# Minibinder variants against a coral GIY-YIG domain protein

The starting design is an 88-residue minibinder that meets its target, a GIY-YIG domain-containing protein from Scleractinia, through helices, loops and a strand. All structures and changes in binding here come from computation, not experiment.

Target: MVSNICTRLLKKEWRLYELDRVPHLEGIYIIGITGRDKSDSYEETNVLYVGRTNDVHRRLGEHTRQNLKIDEFVKNQFEKNKGRDLRVKWIEEKNDDHTEKEYIDCIAKKLGYSPEYNIRR

Starting binder: MSERAKELFEEMLNEMSPKGLKKFKKLLKEGPKKYDFSLKQDEDGNYVISVSDKNGKTVFEQLLSSSYVTEEEAQLILEAAKEVAAKN

The two are predicted to dock like this:
Amino acid sequence: MVSNICTRLLKKEWRLYELDRVPHLEGIYIIGITGRDKSDSYEETNVLYVGRTNDVHRRLGEHTRQNLKIDEFVKNQFEKNKGRDLRVKWIEEKNDDHTEKEYIDCIAKKLGYSPEYNIRR
Amino acid sequence: MSERAKELFEEMLNEMSPKGLKKFKKLLKEGPKKYDFSLKQDEDGNYVISVSDKNGKTVFEQLLSSSYVTEEEAQLILEAAKEVAAKN
């Protein structure tokens, strides 16, 4: 059951990390980075971080100014290249349906690797 | 401090960015004479360690985003931070 909850999110099209295009909605999001260094295409986007929030717009903005390791990565990307290699996608979902950990575990199983900036215990 | 509190505190430190960790360690070293350490919740209900100067101005915040930190665990982390600061 838990292993299938992330399928809808993973099937979403990657978007640029552009805050003015991110809706204020309750849900689950993922932050990724293009794999251009490893190949010639944007299709190879590595998943870096999974988050849940009652406001995706607000939370993605917070990643540009807070103190988690993912936040420093995001800040550095904006400083380096205006964030053009960052990718985001999300789904709308009430936050009491599934925990962030359940999504992290589901995504790690589907991808074959854990998102680098999420802590798994 | 208990072993559990130590483990939780170290886990929080490991979640910090290098720049965040450097700043937090400086605040711990300057100690309770200059700073108040407190616990609050953000808009998502996550626990946050907040550090304020004696005028009440927030100078540092650390989200406890280990995804399942309970209020009890957050209090243990706060008390560990206060204990470490008090030793300086």

The binder's Glu11, Asn14, Glu15, Ser17 and Lys19, around the turn between its first two helices, face the target's Asn67, Lys69, Glu72, Ile119 and Arg121. Its Glu43 and Asp44 loop meets the target's Thr53, Asn54 and Arg58. On the binder's third strand, Phe60 and Glu61 touch target Asn67, and its loop residue Tyr68 lies against target Lys101 and Arg121. Each variant is built on the baseline, the best design so far, and compared with it.

Variant 1. E43K/D44A likely disfavors complex formation strongly. In the baseline, binder Glu43 rests against target Arg58, while Asp44 forms a salt bridge with that arginine and hydrogen bonds to target Thr53 and Asn54. The variant cannot be placed reliably. Removing the acids and putting a lysine beside an arginine plausibly explains this, though the mutations are not separated. The baseline stays.

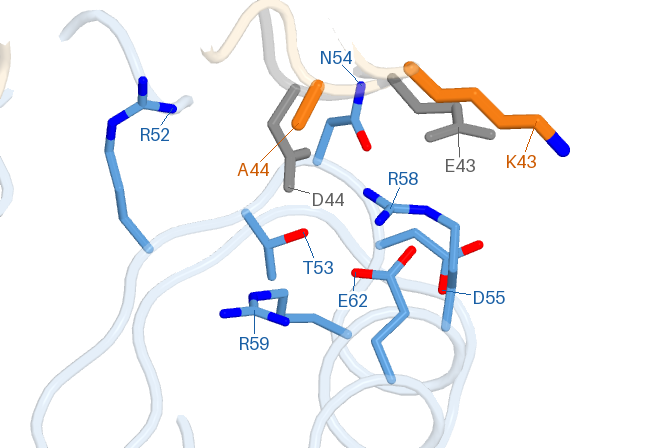
D44A and E43K overlaid on the baseline pose near target Thr53, Asn54 and Arg58, with old side chains gray, new ones orange and target residues blue. Dashes in these pictures mark polar contacts in a single prediction; the text counts only contacts that most of the models share.

Variant 2. Once Q62M/Y68F is made, the predicted interaction with the target is strengthened. On the binder's third strand, Gln62 only grazes target Asn67 and Leu68, whereas Met62 settles against Leu68. Binder Phe68 keeps the contact with target Arg121, trades Lys101 for Ile119 and adds a backbone hydrogen bond to Arg121. Less polar side chains may suit these greasy neighbors. Both mutations enter the baseline.

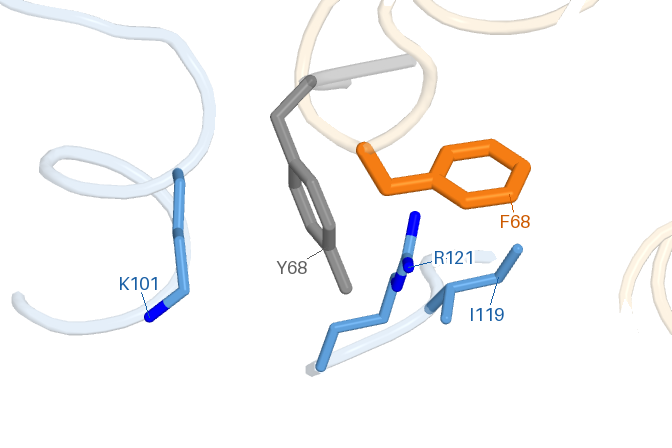
Y68F with target Lys101, Ile119 and Arg121.

Variant 3. With P18S/E43M in place, the binder is predicted to outbind the baseline. At the start of its second helix, Ser18 makes a backbone hydrogen bond to target Glu72, which proline, lacking an amide hydrogen, cannot donate. Binder Met43 still lies against target Arg58 but gives up the salt bridge Glu43 makes in the baseline. The new bond may outweigh this and small losses at binder Ser17 and Lys19. Both mutations carry forward.

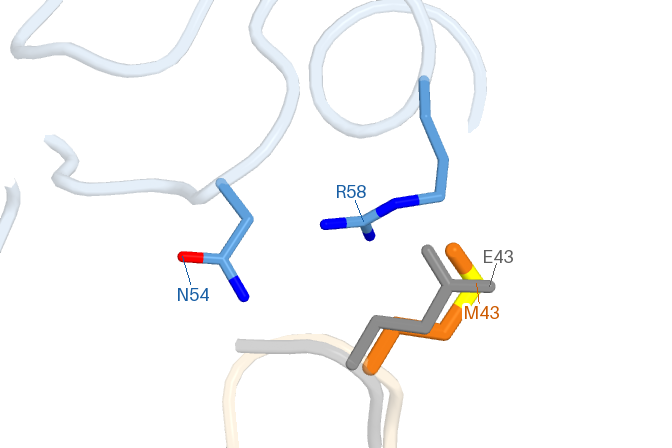
E43M with target Asn54 and Arg58.

Variant 4. L27A/P32A/M43E/V69I is expected to strengthen the complex. Binder loop residue Ile69 reaches target Arg120, where valine makes no steady contact, and binder Glu11 and Glu15 gain salt bridges to the same arginine. The restored Glu43 keeps methionine's contacts but sits near target Glu62, a like charge. Binder positions 27 and 32 make no lasting target contact before or after. The gain probably centers on Arg120, although no mutation is isolated. All four enter the baseline.

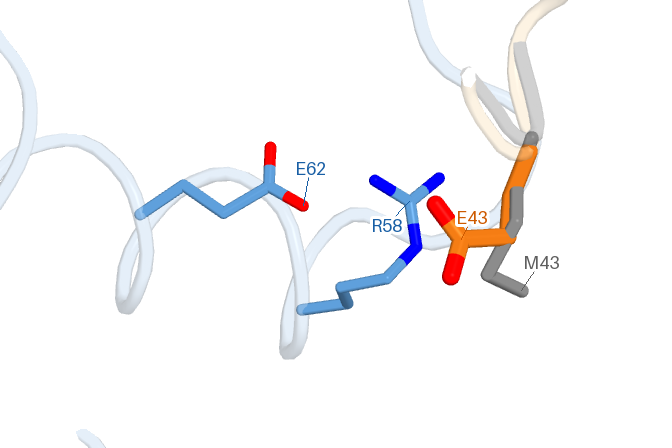
M43E with target Arg58 and Glu62.

Variant 5. E43N/E61H likely disfavors complex formation. Binder Asn43 avoids the like charge of target Glu62 but no longer lies along Arg58. Binder His61 keeps the strand's backbone bond to target Asn67 and adds contact with Gln66. Losing the arginine contact may cost more than these changes return. The baseline is retained.

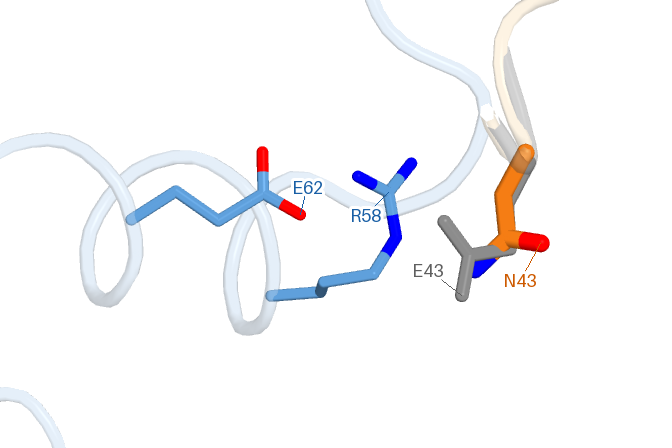
E43N with target Arg58 and Glu62.

Variant 6. Once N14W/G20N is made, the modelled interaction is severely undermined. Trp14, in the binder's first helix, makes only the backbone bond to target Lys69 that asparagine makes. Asn20, in the second helix, gains hydrogen bonds to target Asn67, which glycine scarcely reaches. However, binder Glu11 and Glu15 lose their salt bridges to target Arg120, perhaps because the added bulk shifts the helices. Neither mutation is kept.

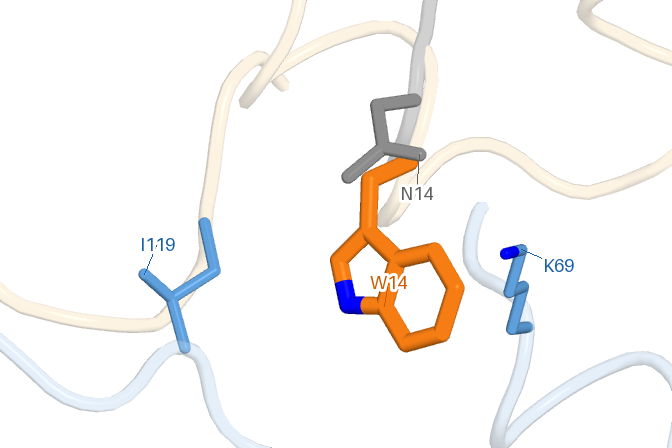
N14W with target Lys69 and Ile119.

Variant 7. With E11Y/S17Y in place, the binder is predicted to fall far short of the baseline. Tyr11 cannot form the salt bridge between binder Glu11 and target Arg120. Binder Ser17 sits in the turn, bonded backbone to backbone with target Asn67 and touching Glu72, where a ring may not fit. No dependable pose emerges, and the baseline stands.

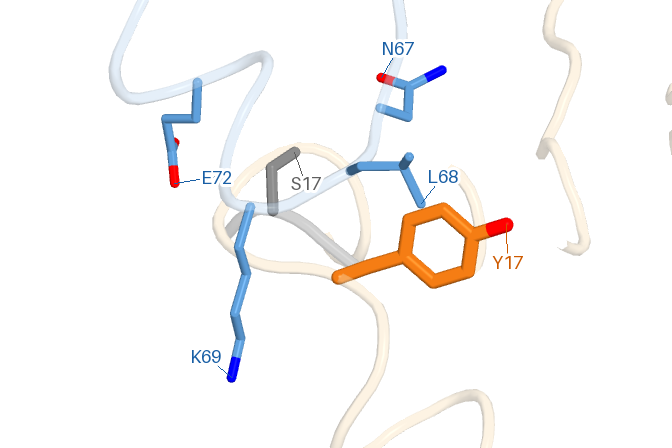
S17Y overlaid on the baseline pose near target Asn67, Leu68, Lys69 and Glu72.

Variant 8. N14R/E15G/F60M/F68P is expected to weaken the complex. Binder positions 14 and 15 keep their backbone bonds to target Lys69, but Gly15 has no side chain to pair with Arg120. Binder Met60 loses phenylalanine's contact with target Asn67, and Pro68 touches Glu100 instead of Lys101, Arg120 and Arg121. Any of these losses could contribute. The variant is set aside.

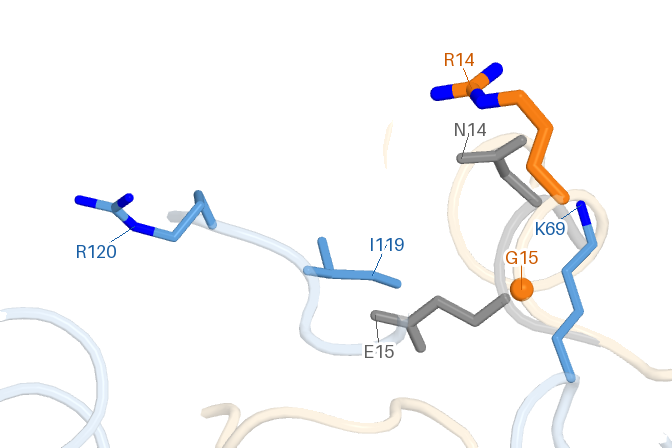
E15G and N14R with target Lys69, Ile119 and Arg120.

Variant 9. E15Q/T58V likely disfavors complex formation strongly. Binder Gln15 has nearly glutamate's shape but no charge, and it leaves target Arg120 for Ile119. Binder Glu11 also loses its salt bridge to Arg120. Binder loop position 58 has no steady target contact as either residue, so the missing charge is the likelier cause. The baseline is unchanged.

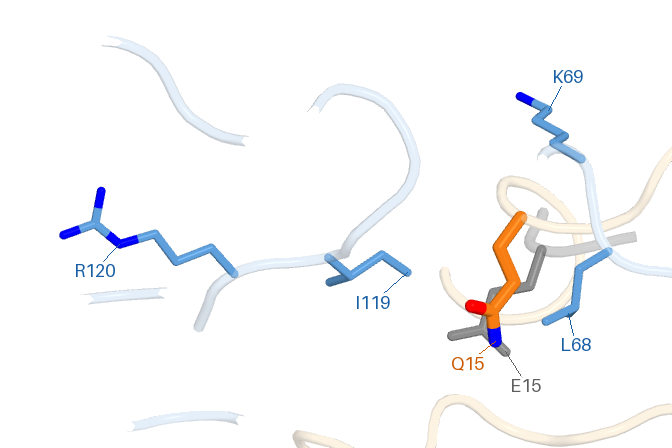
E15Q with target Leu68, Lys69, Ile119 and Arg120.

Variant 10. Once D44E/F68G is made, the predicted interaction is badly undermined. Binder Glu44 keeps the charge, but its extra length may spoil aspartate's fit against target Thr53, Asn54 and Arg58. Binder Gly68 removes the ring that lies against target Lys101, Arg120 and Arg121. With no trustworthy pose, the effects cannot be told apart. Neither mutation carries forward.

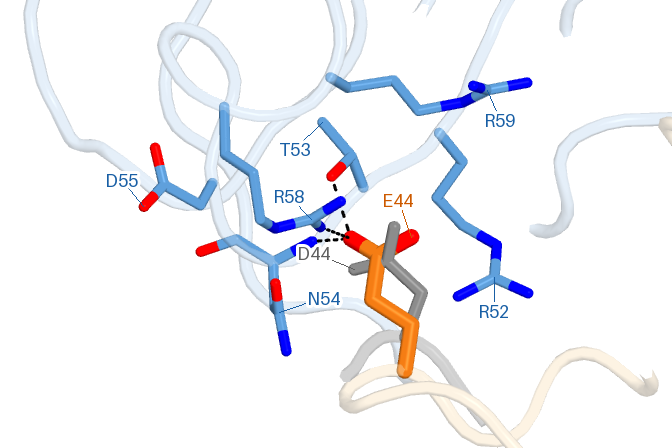
D44E with target Thr53, Asn54 and Arg58.

Variant 11. With S17Q/S67R in place, the binder is predicted to underperform the baseline by a wide margin. Gln17 lengthens the binder side chain next to target Asn67 and Glu72. Arg67 replaces a small binder loop residue touching target Glu100, an apparently complementary charge, but close to Lys101. The pose is too uncertain to show contacts; crowding at either site is possible. The baseline stays.

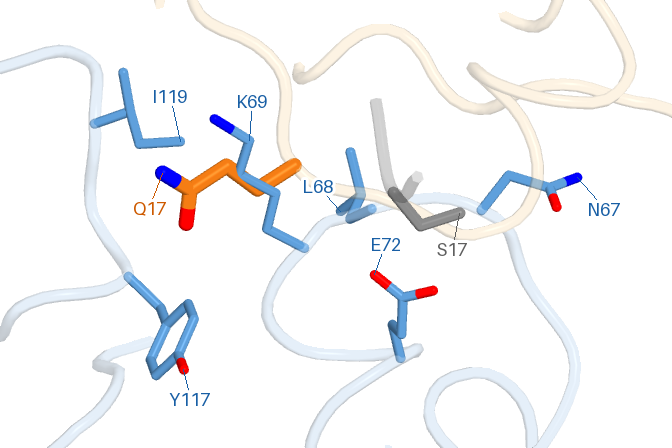
S17Q overlaid on the baseline pose near target Asn67, Lys69 and Glu72.

Variant 12. S17D/M62F is expected to weaken the complex greatly. Binder Asp17 keeps serine's contacts and adds a salt bridge to target Lys75, while binder Phe62 touches target Asn67 as well as Leu68. Elsewhere, binder Glu15 loses target Arg120, and binder Lys19 loses its backbone bond to target Glu72. An acid pressed against Glu72 may be unfavorable, or the larger residues may displace the binder. Both are dropped.

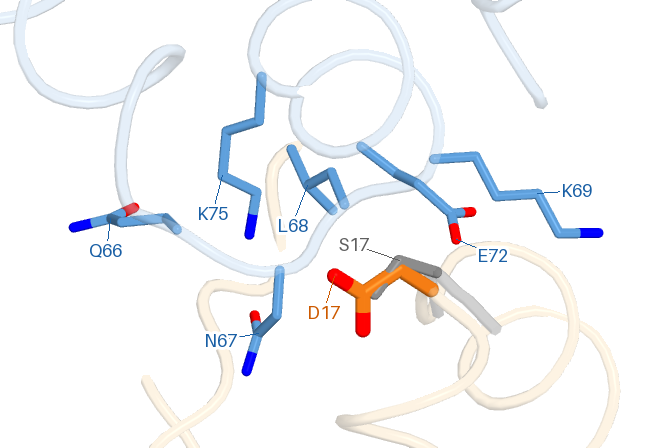
S17D with target Asn67, Glu72 and Lys75.

Variant 13. M12L/E43H likely disfavors complex formation. Leu12, in the binder's first helix, makes firmer contact with target Arg120 than methionine, and binder His43 keeps the contacts with target Asn54 and Arg58. These local changes do not explain the result. It may instead reflect the loss of binder Glu15's salt bridge to Arg120 and of the backbone bonds from Ser18 and Lys19 to target Glu72. The baseline is retained.

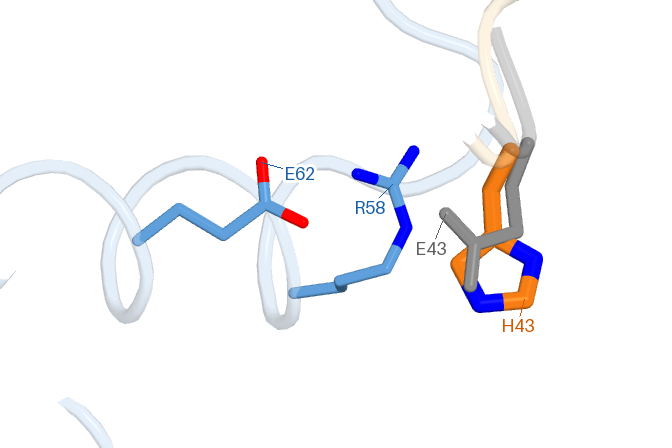
E43H with target Arg58 and Glu62.

Variant 14. Once S17H/D44T is made, the computed interaction is sharply undermined. His17 puts a ring in the binder's turn beside target Asn67 and Glu72. Binder Thr44 can still form hydrogen bonds, but not aspartate's salt bridge to target Arg58. The variant has no reliable placement, and either change could be responsible. Neither is kept.

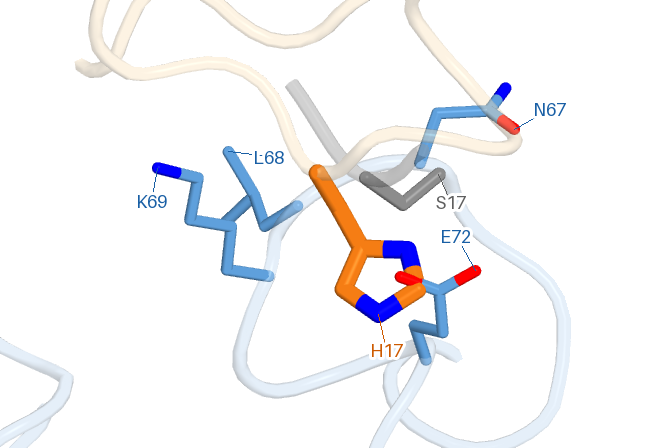
S17H overlaid on the baseline pose near target Asn67, Leu68, Lys69 and Glu72.

Variant 15. With S18E/E61P in place, the binder is predicted to bind far less well than the baseline. Binder Glu18 keeps the backbone bond to target Glu72 but brings a like charge beside it. Binder Pro61 loses the strand's backbone bond to target Asn67, as suits a residue with no amide hydrogen, and Glu15 loses target Arg120. Repulsion and a disturbed strand may both contribute. The baseline stands.

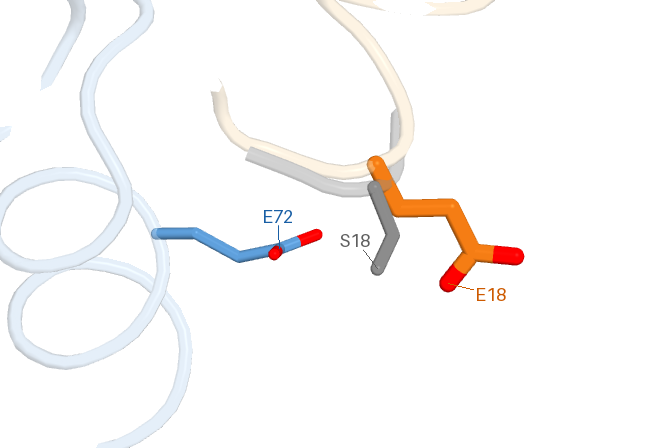
S18E with target Glu72.

Variant 16. S17Y/S18N is expected to weaken the complex substantially. Both serines at the binder's turn, which contact target Asn67 and Glu72, become larger, and no credible pose results. Tyr17 is shared with variant 7, which points toward crowding there without proving it. The variant is set aside.

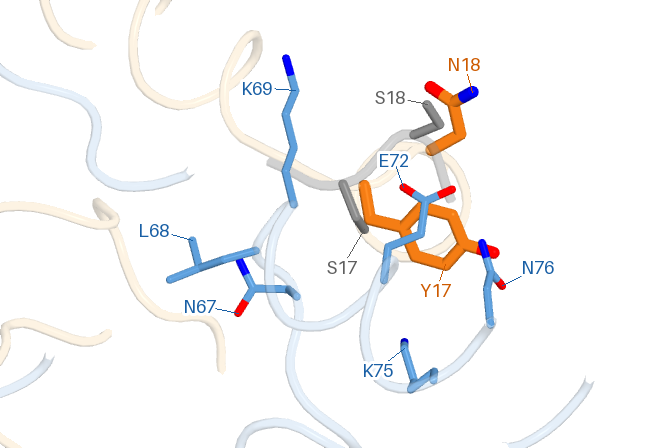
S17Y and S18N with target Asn67, Lys69, Glu72 and Lys75.

Variant 17. E15L/E43V likely disfavors complex formation strongly. Binder Leu15 lies against target Tyr117, Asn118 and Ile119, but the salt bridges from binder positions 11 and 15 to target Arg120 disappear. The shorter binder Val43 loses contact with target Arg58. The new nonpolar contacts apparently do not make up for these losses. Neither mutation is kept.

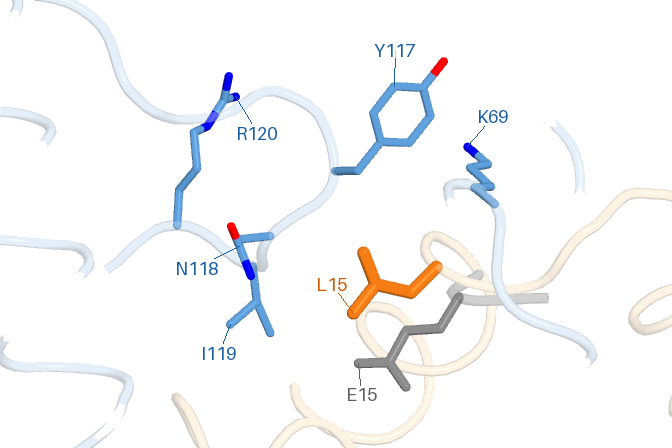
E15L with target Tyr117, Asn118, Ile119 and Arg120.

The best design overall is variant 4, which differs from the start by P18S/L27A/P32A/Q62M/Y68F/V69I. It is predicted to bind far better than the starting design, and its interface is modelled with confidence.

Final binder: MSERAKELFEEMLNEMSSKGLKKFKKALKEGAKKYDFSLKQDEDGNYVISVSDKNGKTVFEMLLSSSFITEEEAQLILEAAKEVAAKN

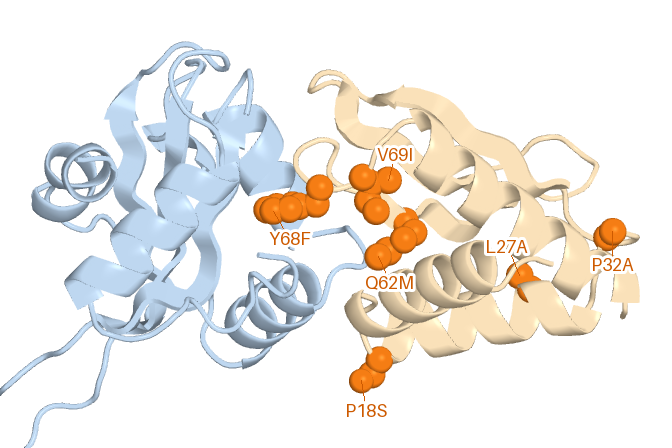
The final complex, with the target pale blue, the binder pale orange and side chains that differ from the start shown as orange spheres.

The predictions favor a binder that surrounds target Arg120, with glutamates at binder positions 11 and 15 for charge pairing and Phe68 and Ile69 for nonpolar contact. At target Thr53, Asn54 and Arg58, they favor binder Asp44 beside a long side chain at 43, either glutamate or methionine. Along target Asn67 to Glu72, much of the interface uses the binder's backbone, at positions 14, 15, 17, 18, 19 and 61. Small serines at binder positions 17 and 18 suit this stretch, with Phe60 against target Asn67 and Met62 against Leu68.

The predictions argue against enlarging binder Ser17, neutralizing Glu15, replacing Asp44, removing the ring at 68, placing acids beside target Glu72, or putting proline where the backbone donates a hydrogen bond. Because every variant combines mutations, these preferences are inferences. Added local contacts repeatedly fail to improve predicted binding when the salt bridges to target Arg120 are lost.